# Mutating a minibinder against a 2'-5' RNA ligase

The surface this binder covers on a Planococcaceae 2'-5' RNA ligase combines strands offering backbone hydrogen bonds, patches of aromatic and aliphatic side chains, and scattered charges. The 92-residue minibinder meets it with long loops, a strand and a helix.

Target sequence: MSRFRKKWPDNQIDEAVEPHITLKAQGGLTTDESWIEDVRKASKETERFEVIIGRTAFFGEEILYLQVESQGLKKLHERLVAVVEPTDEMIAQYFELDRFVPHLTLAKTSYGLSVRQLKEMAQLANEELEICRFKVESIRIYQENGSGAYRKYMDIPLGIQQN

Starting binder: LISQDDYVIPAKDDIADQGAYLAQIEDELRSGRAPDPDAARARFARVLAEMQADRAESEARGRQPMIIAPARQSPRSFRAVVRLMRRFLGPQ

This is the structural model for those sequences.
């Protein structure tokens, strides 16, 4: 049994989990949902944008990720922080704004992998993965409901395509 | 077949941005780029403790954490990534 599965005992979660790119972290996204209409308005004003998923990189030795490049993603992140209005402490805690590094995590040592295994994974990823491009046409709010997983709560479309 | 609505994000990944900051501090310590290593270690411990306290406070107040991500637009874009992750993290 893999160490990753011990951390996620729900088999449905393991089968349904795919990589993700966090656009707006938890800070200020309260369950009273007072912020959702402002996010919807900001999304309607935001042109769709491209995301490029590139090569592997590390945060320290402990987190292996794929680099994510997108000016549109960075601009929308800043806009969402502005409308959600988390505290300065939350912005710092969740590495938002100036500390925001868009990324797609592949694996971490906290998943039970060694640094050596992460380096092996990085080599295979660089050999086997093509650079991926896709257009973001909508954003998704995920909510954790006590199951140990975030599930889809709401999709919000973005506006018109960026020129 | 997994529909786009069946995809979930494990709740522990909601600290991914915080993990990036902690990893940066550790990289600075390991590479010798931290001008004050004791201050960097204290900052690392404080950030970690604050994350744990914030999570515990949210749970005590009955808040349900939320995040925002791009909605999946092309499952093919992630298929190769998922296969690679499963080779290292899942059963084989």
């Amino acid at each position: 049994m893999s160490r990753f599965r011990k951390k996620w005992p729900d088999n449905q979660i393991d089968e349904a989990v795919e990589p993700h790119i966090t656009l707006k972290a938890q800070g200020g996204l309260t369950t009273d949902e007072s912020w959702i209409e402002d996010v919807r308005k900001a999304s309607k004003e935001t042109e769709r944008f491209e995301v490029i998923i590139g090569r592997t990189a590390f945060f320290g030795e402990e987190i292996l990720y794929l680099q994510v490049e997108s000016q549109g993603l960075k601009k929308l992140h800043e806009r969402l922080v502005a409308v959600v209005e988390p505290t300065d402490e939350m912005i710092a805690q969740y590495f938002e704004l100036d500390r925001f590094v868009p990324h797609l995590t592949l694996a971490k040592t906290s998943y039970g992998l060694s640094v050596r295994q992460l380096k092996e994974m990085a080599q295979l990823a660089n050999e086997e993965l093509e650079i991926c491009r896709f257009k973001v046409e909508s954003i998704r709010i995920y909510q954790e409901n006590g199951s140990g997983a975030y599930r889809k709560y709401m999709d919000i479309p973005l506006g018109i395509q960026q020129n | 077949l997994i529909s786009q609505d069946d995809y979930v994000i494990p709740a522990k990944d909601d600290i991914a941005d915080q993990g990036a900051y902690l990893a940066q501090i550790e990289d600075e310590l390991r590479s010798g780029r931290a001008p004050d290593p004791d201050a960097a270690r204290a900052r690392f411990a404080r950030v970690l403790a604050e994350m744990q306290a914030d999570r515990a406070e949210s749970e005590a107040r009955g808040r349900q954490p939320m995040i925002i991500a791009p909605a999946r637009q092309s499952p093919r874009s992630f298929r190769a990534v998922v296969r690679l992750m499963r080779r290292f993290l899942g059963p084989q």

All structures and outcomes here are computed predictions about the interface, not measurements. Each design is made from, and compared with, the best one so far, called the template.

## Design 1: p.Tyr21Met

Against the target, the p.Tyr21Met variant is predicted to perform worse than the template. In a binder loop, Tyr21 rests against the target's Phe95 and Arg99. The variant cannot be placed reliably, so we can only infer that a flat ring suits these neighbours better than flexible methionine.

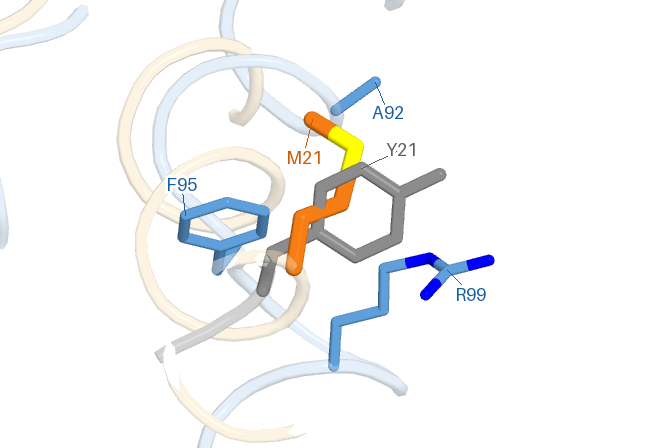
The p.Tyr21Met variant overlaid on the template's pose near target Phe95 and Arg99, with the old side chain gray, the new one orange and target residues blue. Only one of the repeated predictions is pictured each time, with dashes for its possible hydrogen bonds; the text counts only contacts that most of the models share.

## Design 2: p.Glu26Tyr + p.Ile68Glu

Should p.Glu26Tyr + p.Ile68Glu be made, recognition of the target is expected to deteriorate. Binder loop residue Glu26 lies near the like charge of target Glu62, while the strand's Ile68 contacts target Lys24, Leu29, Leu80 and Ile139. Burying a charge in that largely nonpolar pocket is plausibly costly, but no dependable pose emerges and neither mutation is tested alone.

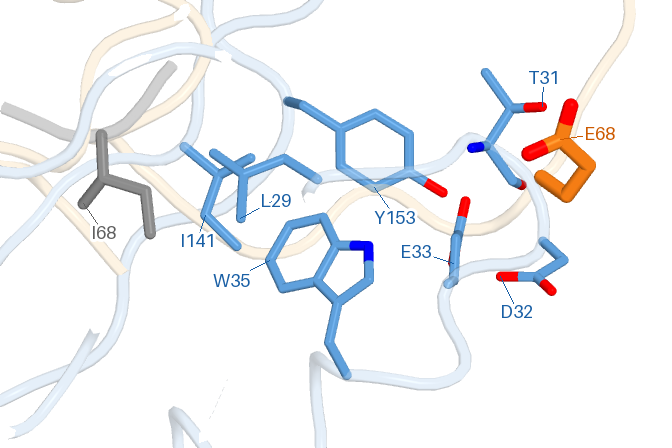
The p.Ile68Glu mutation overlaid on the template's pose near target Leu29, Trp35 and Ile141.

## Design 3: p.Ile67Gln

With p.Ile67Gln, the binder is predicted to bind less strongly. Its strand residue Ile67 pairs with the backbone of target Tyr142 and leans on Tyr142 and Tyr150. The variant's placement is uncertain, but a polar amide probably suits these rings less well than a hydrocarbon.

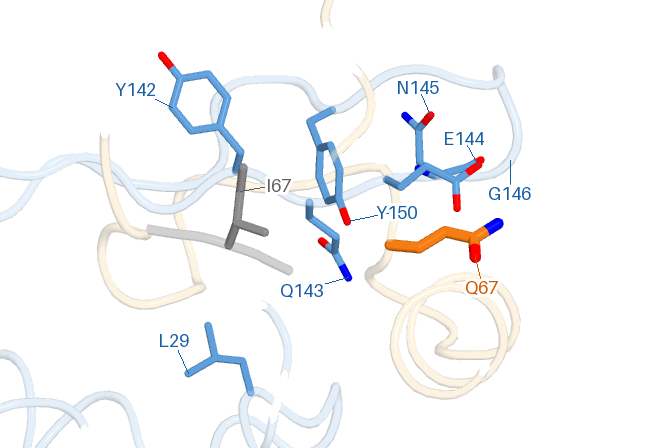
The p.Ile67Gln variant overlaid on the template's pose near target Tyr142 and Tyr150.

## Design 4: p.Arg30Asn + p.Met66Gln

Against the template, p.Arg30Asn + p.Met66Gln likely loses on computed binding. Binder loop residue Arg30 forms a salt bridge with target Glu61, and the strand's Met66 touches target Glu33, Trp35, Ile141 and Gln143. Losing either the charge or the hydrophobic contact could matter. The pair cannot separate these effects and yields no trustworthy pose.

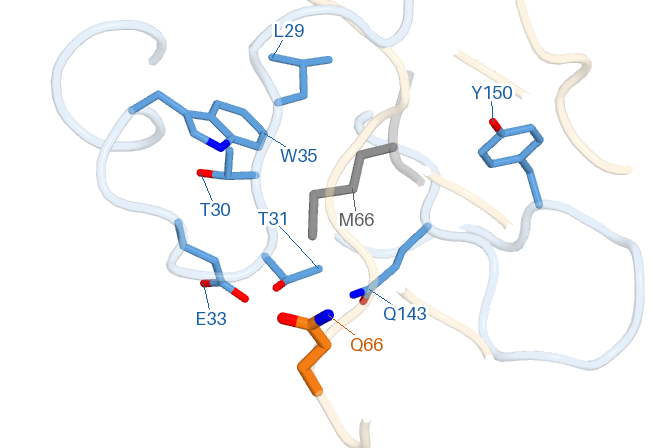
The p.Met66Gln mutation overlaid on the template's pose near target Glu33, Trp35 and Gln143.

## Design 5: p.Gln4Glu + p.Ala23Met

In the model, p.Gln4Glu + p.Ala23Met is likely a wash. Both sit in binder loops. Residue 4 only grazes target Arg140 in either form, and Met23 meets target Phe59 as alanine does, so its extra length finds no new partner.

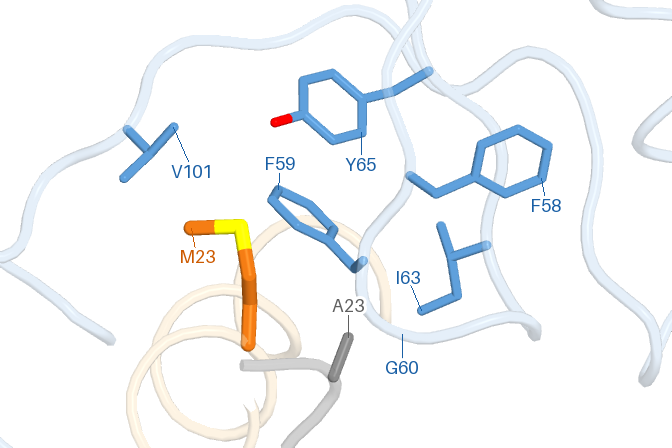
The p.Ala23Met mutation beside target Phe58, Phe59 and Val101.

## Design 6: p.Ile67Phe

The prediction for p.Ile67Phe on the target: a probable large improvement. This strand position keeps its backbone bond to target Tyr142 and its contacts with Tyr142 and Tyr150, and now also reaches His20, Ala25 and Gln26. Elsewhere, binder Asp17 gains a hydrogen bond to target Thr105 and a salt bridge with Lys108.

Taken with the glutamine result, this suggests that the site rewards a large nonpolar side chain. This design becomes the template.

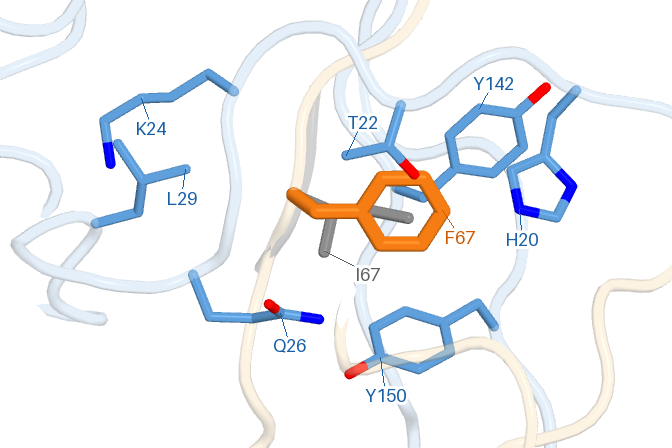
The p.Ile67Phe mutation among target His20, Gln26, Tyr142 and Tyr150.

## Design 7: p.Arg55Ile

The p.Arg55Ile variant is predicted to perform better than the template. Binder loop residue Arg55 pairs with target Glu144 in the starting design, but has no stable partner in the current template. Isoleucine settles against target Gln93 and Tyr94, and binder Met51 joins it on Tyr94. An idle charge apparently gives way to a small hydrophobic cluster, and the mutation is carried forward.

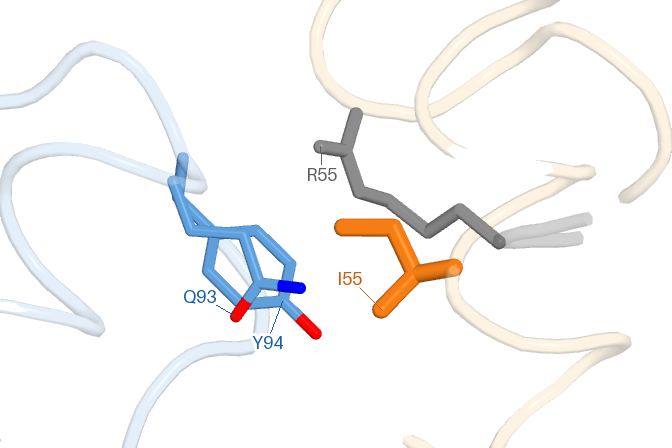
The p.Arg55Ile mutation beside target Gln93 and Tyr94.

## Design 8: p.Ser77Leu

Should p.Ser77Leu be made, modelled recognition continues essentially unaltered. In the binder's helix, Ser77 just brushes target Cys132, whereas leucine contacts Ile53, Cys132 and Phe134. However, binder Phe78 loses target Leu104 and Phe134, which may cancel the gain. The template stays.

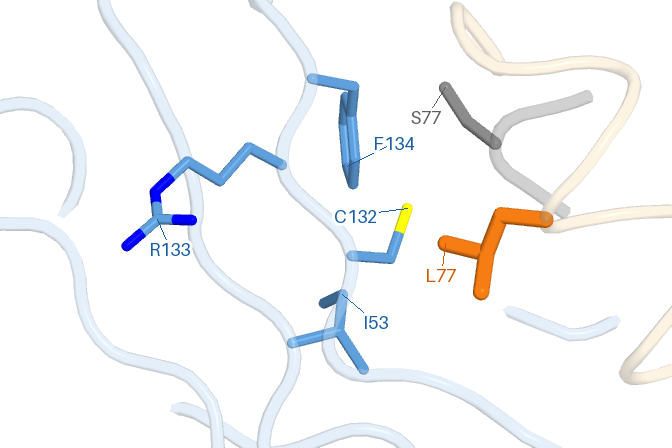
The p.Ser77Leu mutation beside target Ile53, Cys132 and Phe134.

## Design 9: p.Ala20Phe

With p.Ala20Phe, the binder is expected to bind far less strongly. Its loop residue Ala20 fits against target Phe59 and Val101, while phenylalanine meets Phe100 and Val101. Binder Asp17 also loses its contact with target His103 and its hydrogen bond to Thr105. The ring probably needs more room than is available and displaces the loop.

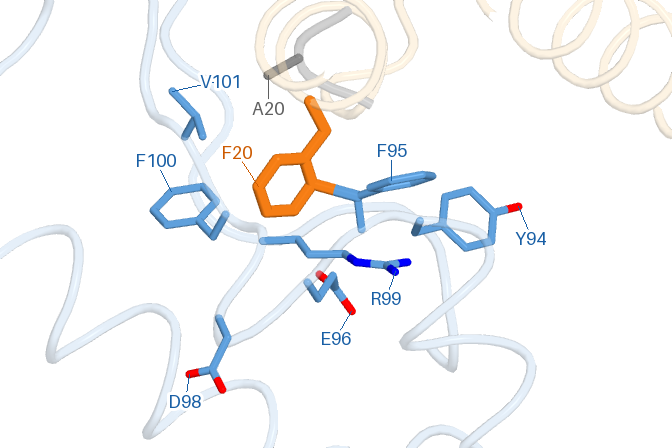
The p.Ala20Phe mutation near target Phe95, Phe100 and Val101.

## Design 10: p.Ala69Leu

Against the template, p.Ala69Leu likely loses on predicted binding. This strand position retains its backbone bond to target Arg140 and its contact with Tyr142, and adds packing against His20 and Arg140. But binder Arg72 now approaches the like-charged Arg140, and binder Val8 and Ile9 lose their hold on target Glu18. These costs seem to outweigh the local gain.

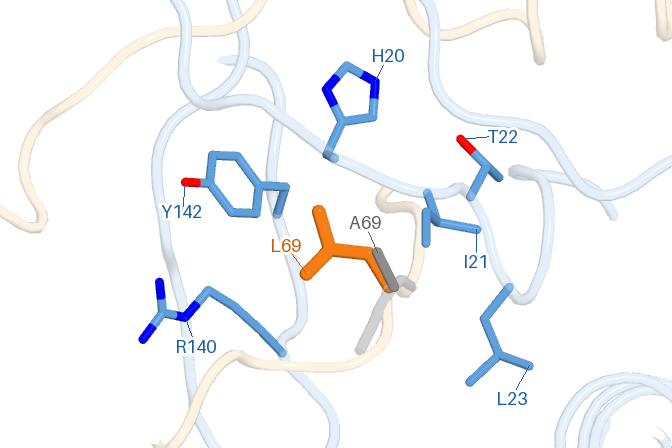
The p.Ala69Leu mutation beside target His20, Arg140 and Tyr142.

## Design 11: p.Gln4Glu

Alone, p.Gln4Glu is predicted to be a wash. Binder loop residue Gln4 scarcely reaches target Arg140, and glutamate makes no lasting contact. A nearby opposite charge does not guarantee a salt bridge.

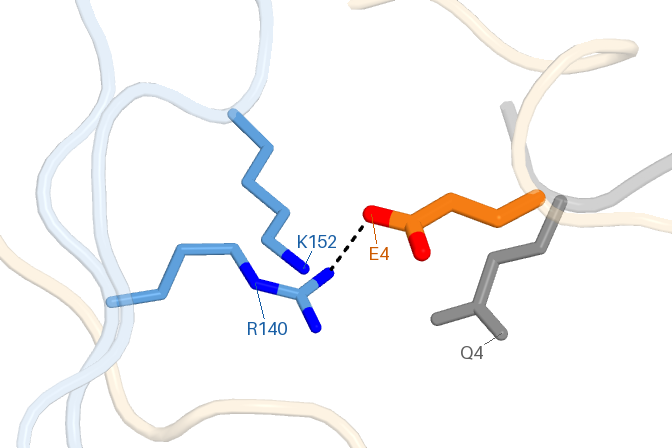
The p.Gln4Glu mutation with target Arg140 and Lys152.

## Design 12: p.Ala69Val + p.Ser77Leu

The computed verdict on p.Ala69Val + p.Ser77Leu: probable improvement. Binder residue 69 switches its backbone partner from target Arg140 to Ile21, and its side chain leaves Tyr142 for Phe134 and Val136. Binder Leu77 contacts target Ile53 and the same Phe134.

The binder strand now sits in a different register, with Phe67 in the pocket around target Leu29 and Leu80 that holds binder Ile68 at the start. Valine, branched and well suited to strands, may favor this arrangement where leucine does not. Since p.Ser77Leu alone is neutral, valine appears necessary, though it may depend on its partner. Both are carried forward.

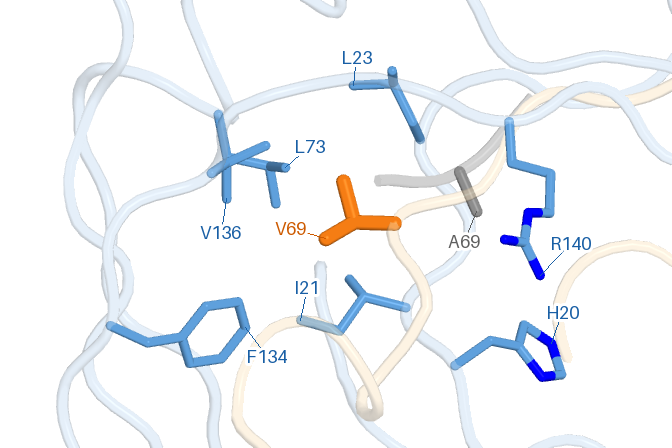
The p.Ala69Val mutation among target Ile21, Phe134 and Val136.

## Design 13: p.Leu84Ser

The p.Leu84Ser variant is predicted to perform on par with the template. Binder helix residue Leu84 lies on target Met121, Leu124 and Ala125, while serine only skims Met121 and Ala125. The contacts do not explain why this loss is tolerated. The template keeps leucine.

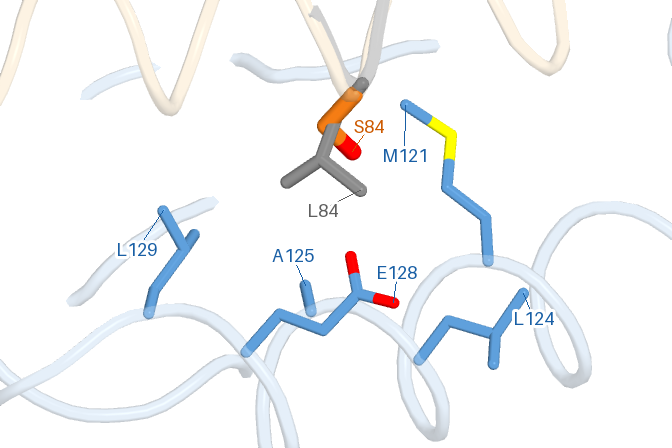
The p.Leu84Ser mutation beside target Met121, Leu124 and Ala125.

## Design 14: p.Gln64Lys + p.Val82Ser

Should p.Gln64Lys + p.Val82Ser be made, recognition is expected to deteriorate. The binder strand's Gln64 touches target Gln26 and makes a backbone hydrogen bond to Tyr150; lysine trades these for contact with Gln143. Binder helix position 82 remains marginal, near target Pro19. New salt bridges from binder Asp5 and Asp13 apparently do not compensate. The local change is greater at position 64, but neither mutation is isolated.

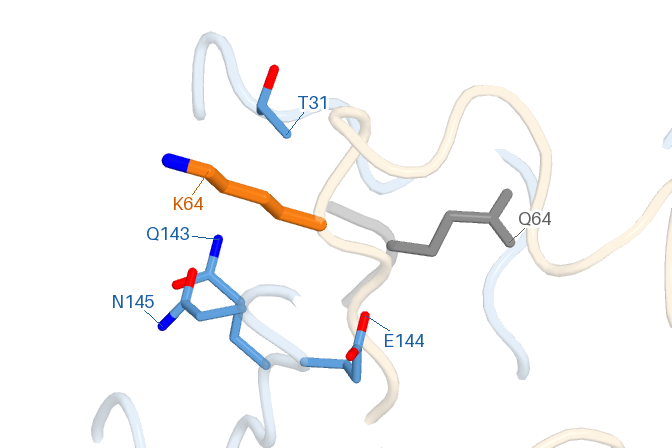
The p.Gln64Lys mutation near target Gln143 and Glu144, with the template overlaid on the new pose.

## Design 15: p.Lys12Val

With p.Lys12Val, the binder is predicted to bind about as strongly. Its loop residue Lys12 has no consistent partner, and valine reaches target Trp8. Binder Gln24 meanwhile loses hydrogen bonds to the backbone of target Phe58 and Gly60, perhaps offsetting that contact. The mutation is not kept.

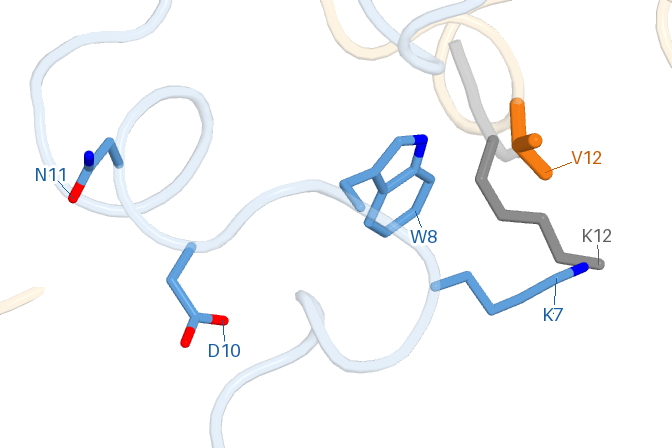
The p.Lys12Val mutation near target Lys7 and Trp8.

## The best design: p.Arg55Ile + p.Ile67Phe + p.Ala69Val + p.Ser77Leu

Design 12 is the best overall. It is predicted to be far better than the start, and its interface is modelled with confidence.

Final binder: LISQDDYVIPAKDDIADQGAYLAQIEDELRSGRAPDPDAARARFARVLAEMQADIAESEARGRQPMFIVPARQSPRLFRAVVRLMRRFLGPQ

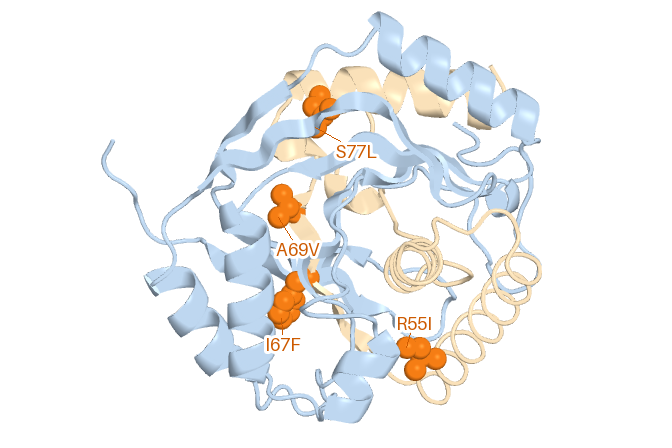
The whole final complex, with the target pale blue, the binder pale orange and side chains that differ from the start as orange spheres.

## What this target wants from a binder

The predictions favor a binder strand that pairs with the target's backbone and anchors itself with nonpolar side chains. Position 67 does best as phenylalanine, finally lodged among target Leu23, Leu29, Trp35, Val39, Leu80 and Ile141. Binder Val69 with Leu77 suits the patch around target Phe134.

In the loops, the models favor hydrophobic Ile55 against target Tyr94, a small residue at 20 and tyrosine at 21, with binder Asp17 able to reach target Thr105 and Lys108. Binder positions 4, 12, 23 and 84 tolerate the substitutions tried.

The predictions argue against a bulky ring at 20, leucine at 69 and glutamine at 67. Less certainly, because these come from paired mutations, they also disfavor lysine at 64 and polar or charged replacements at 66 and 68. An added contact seems worthwhile only when it outweighs what it displaces elsewhere.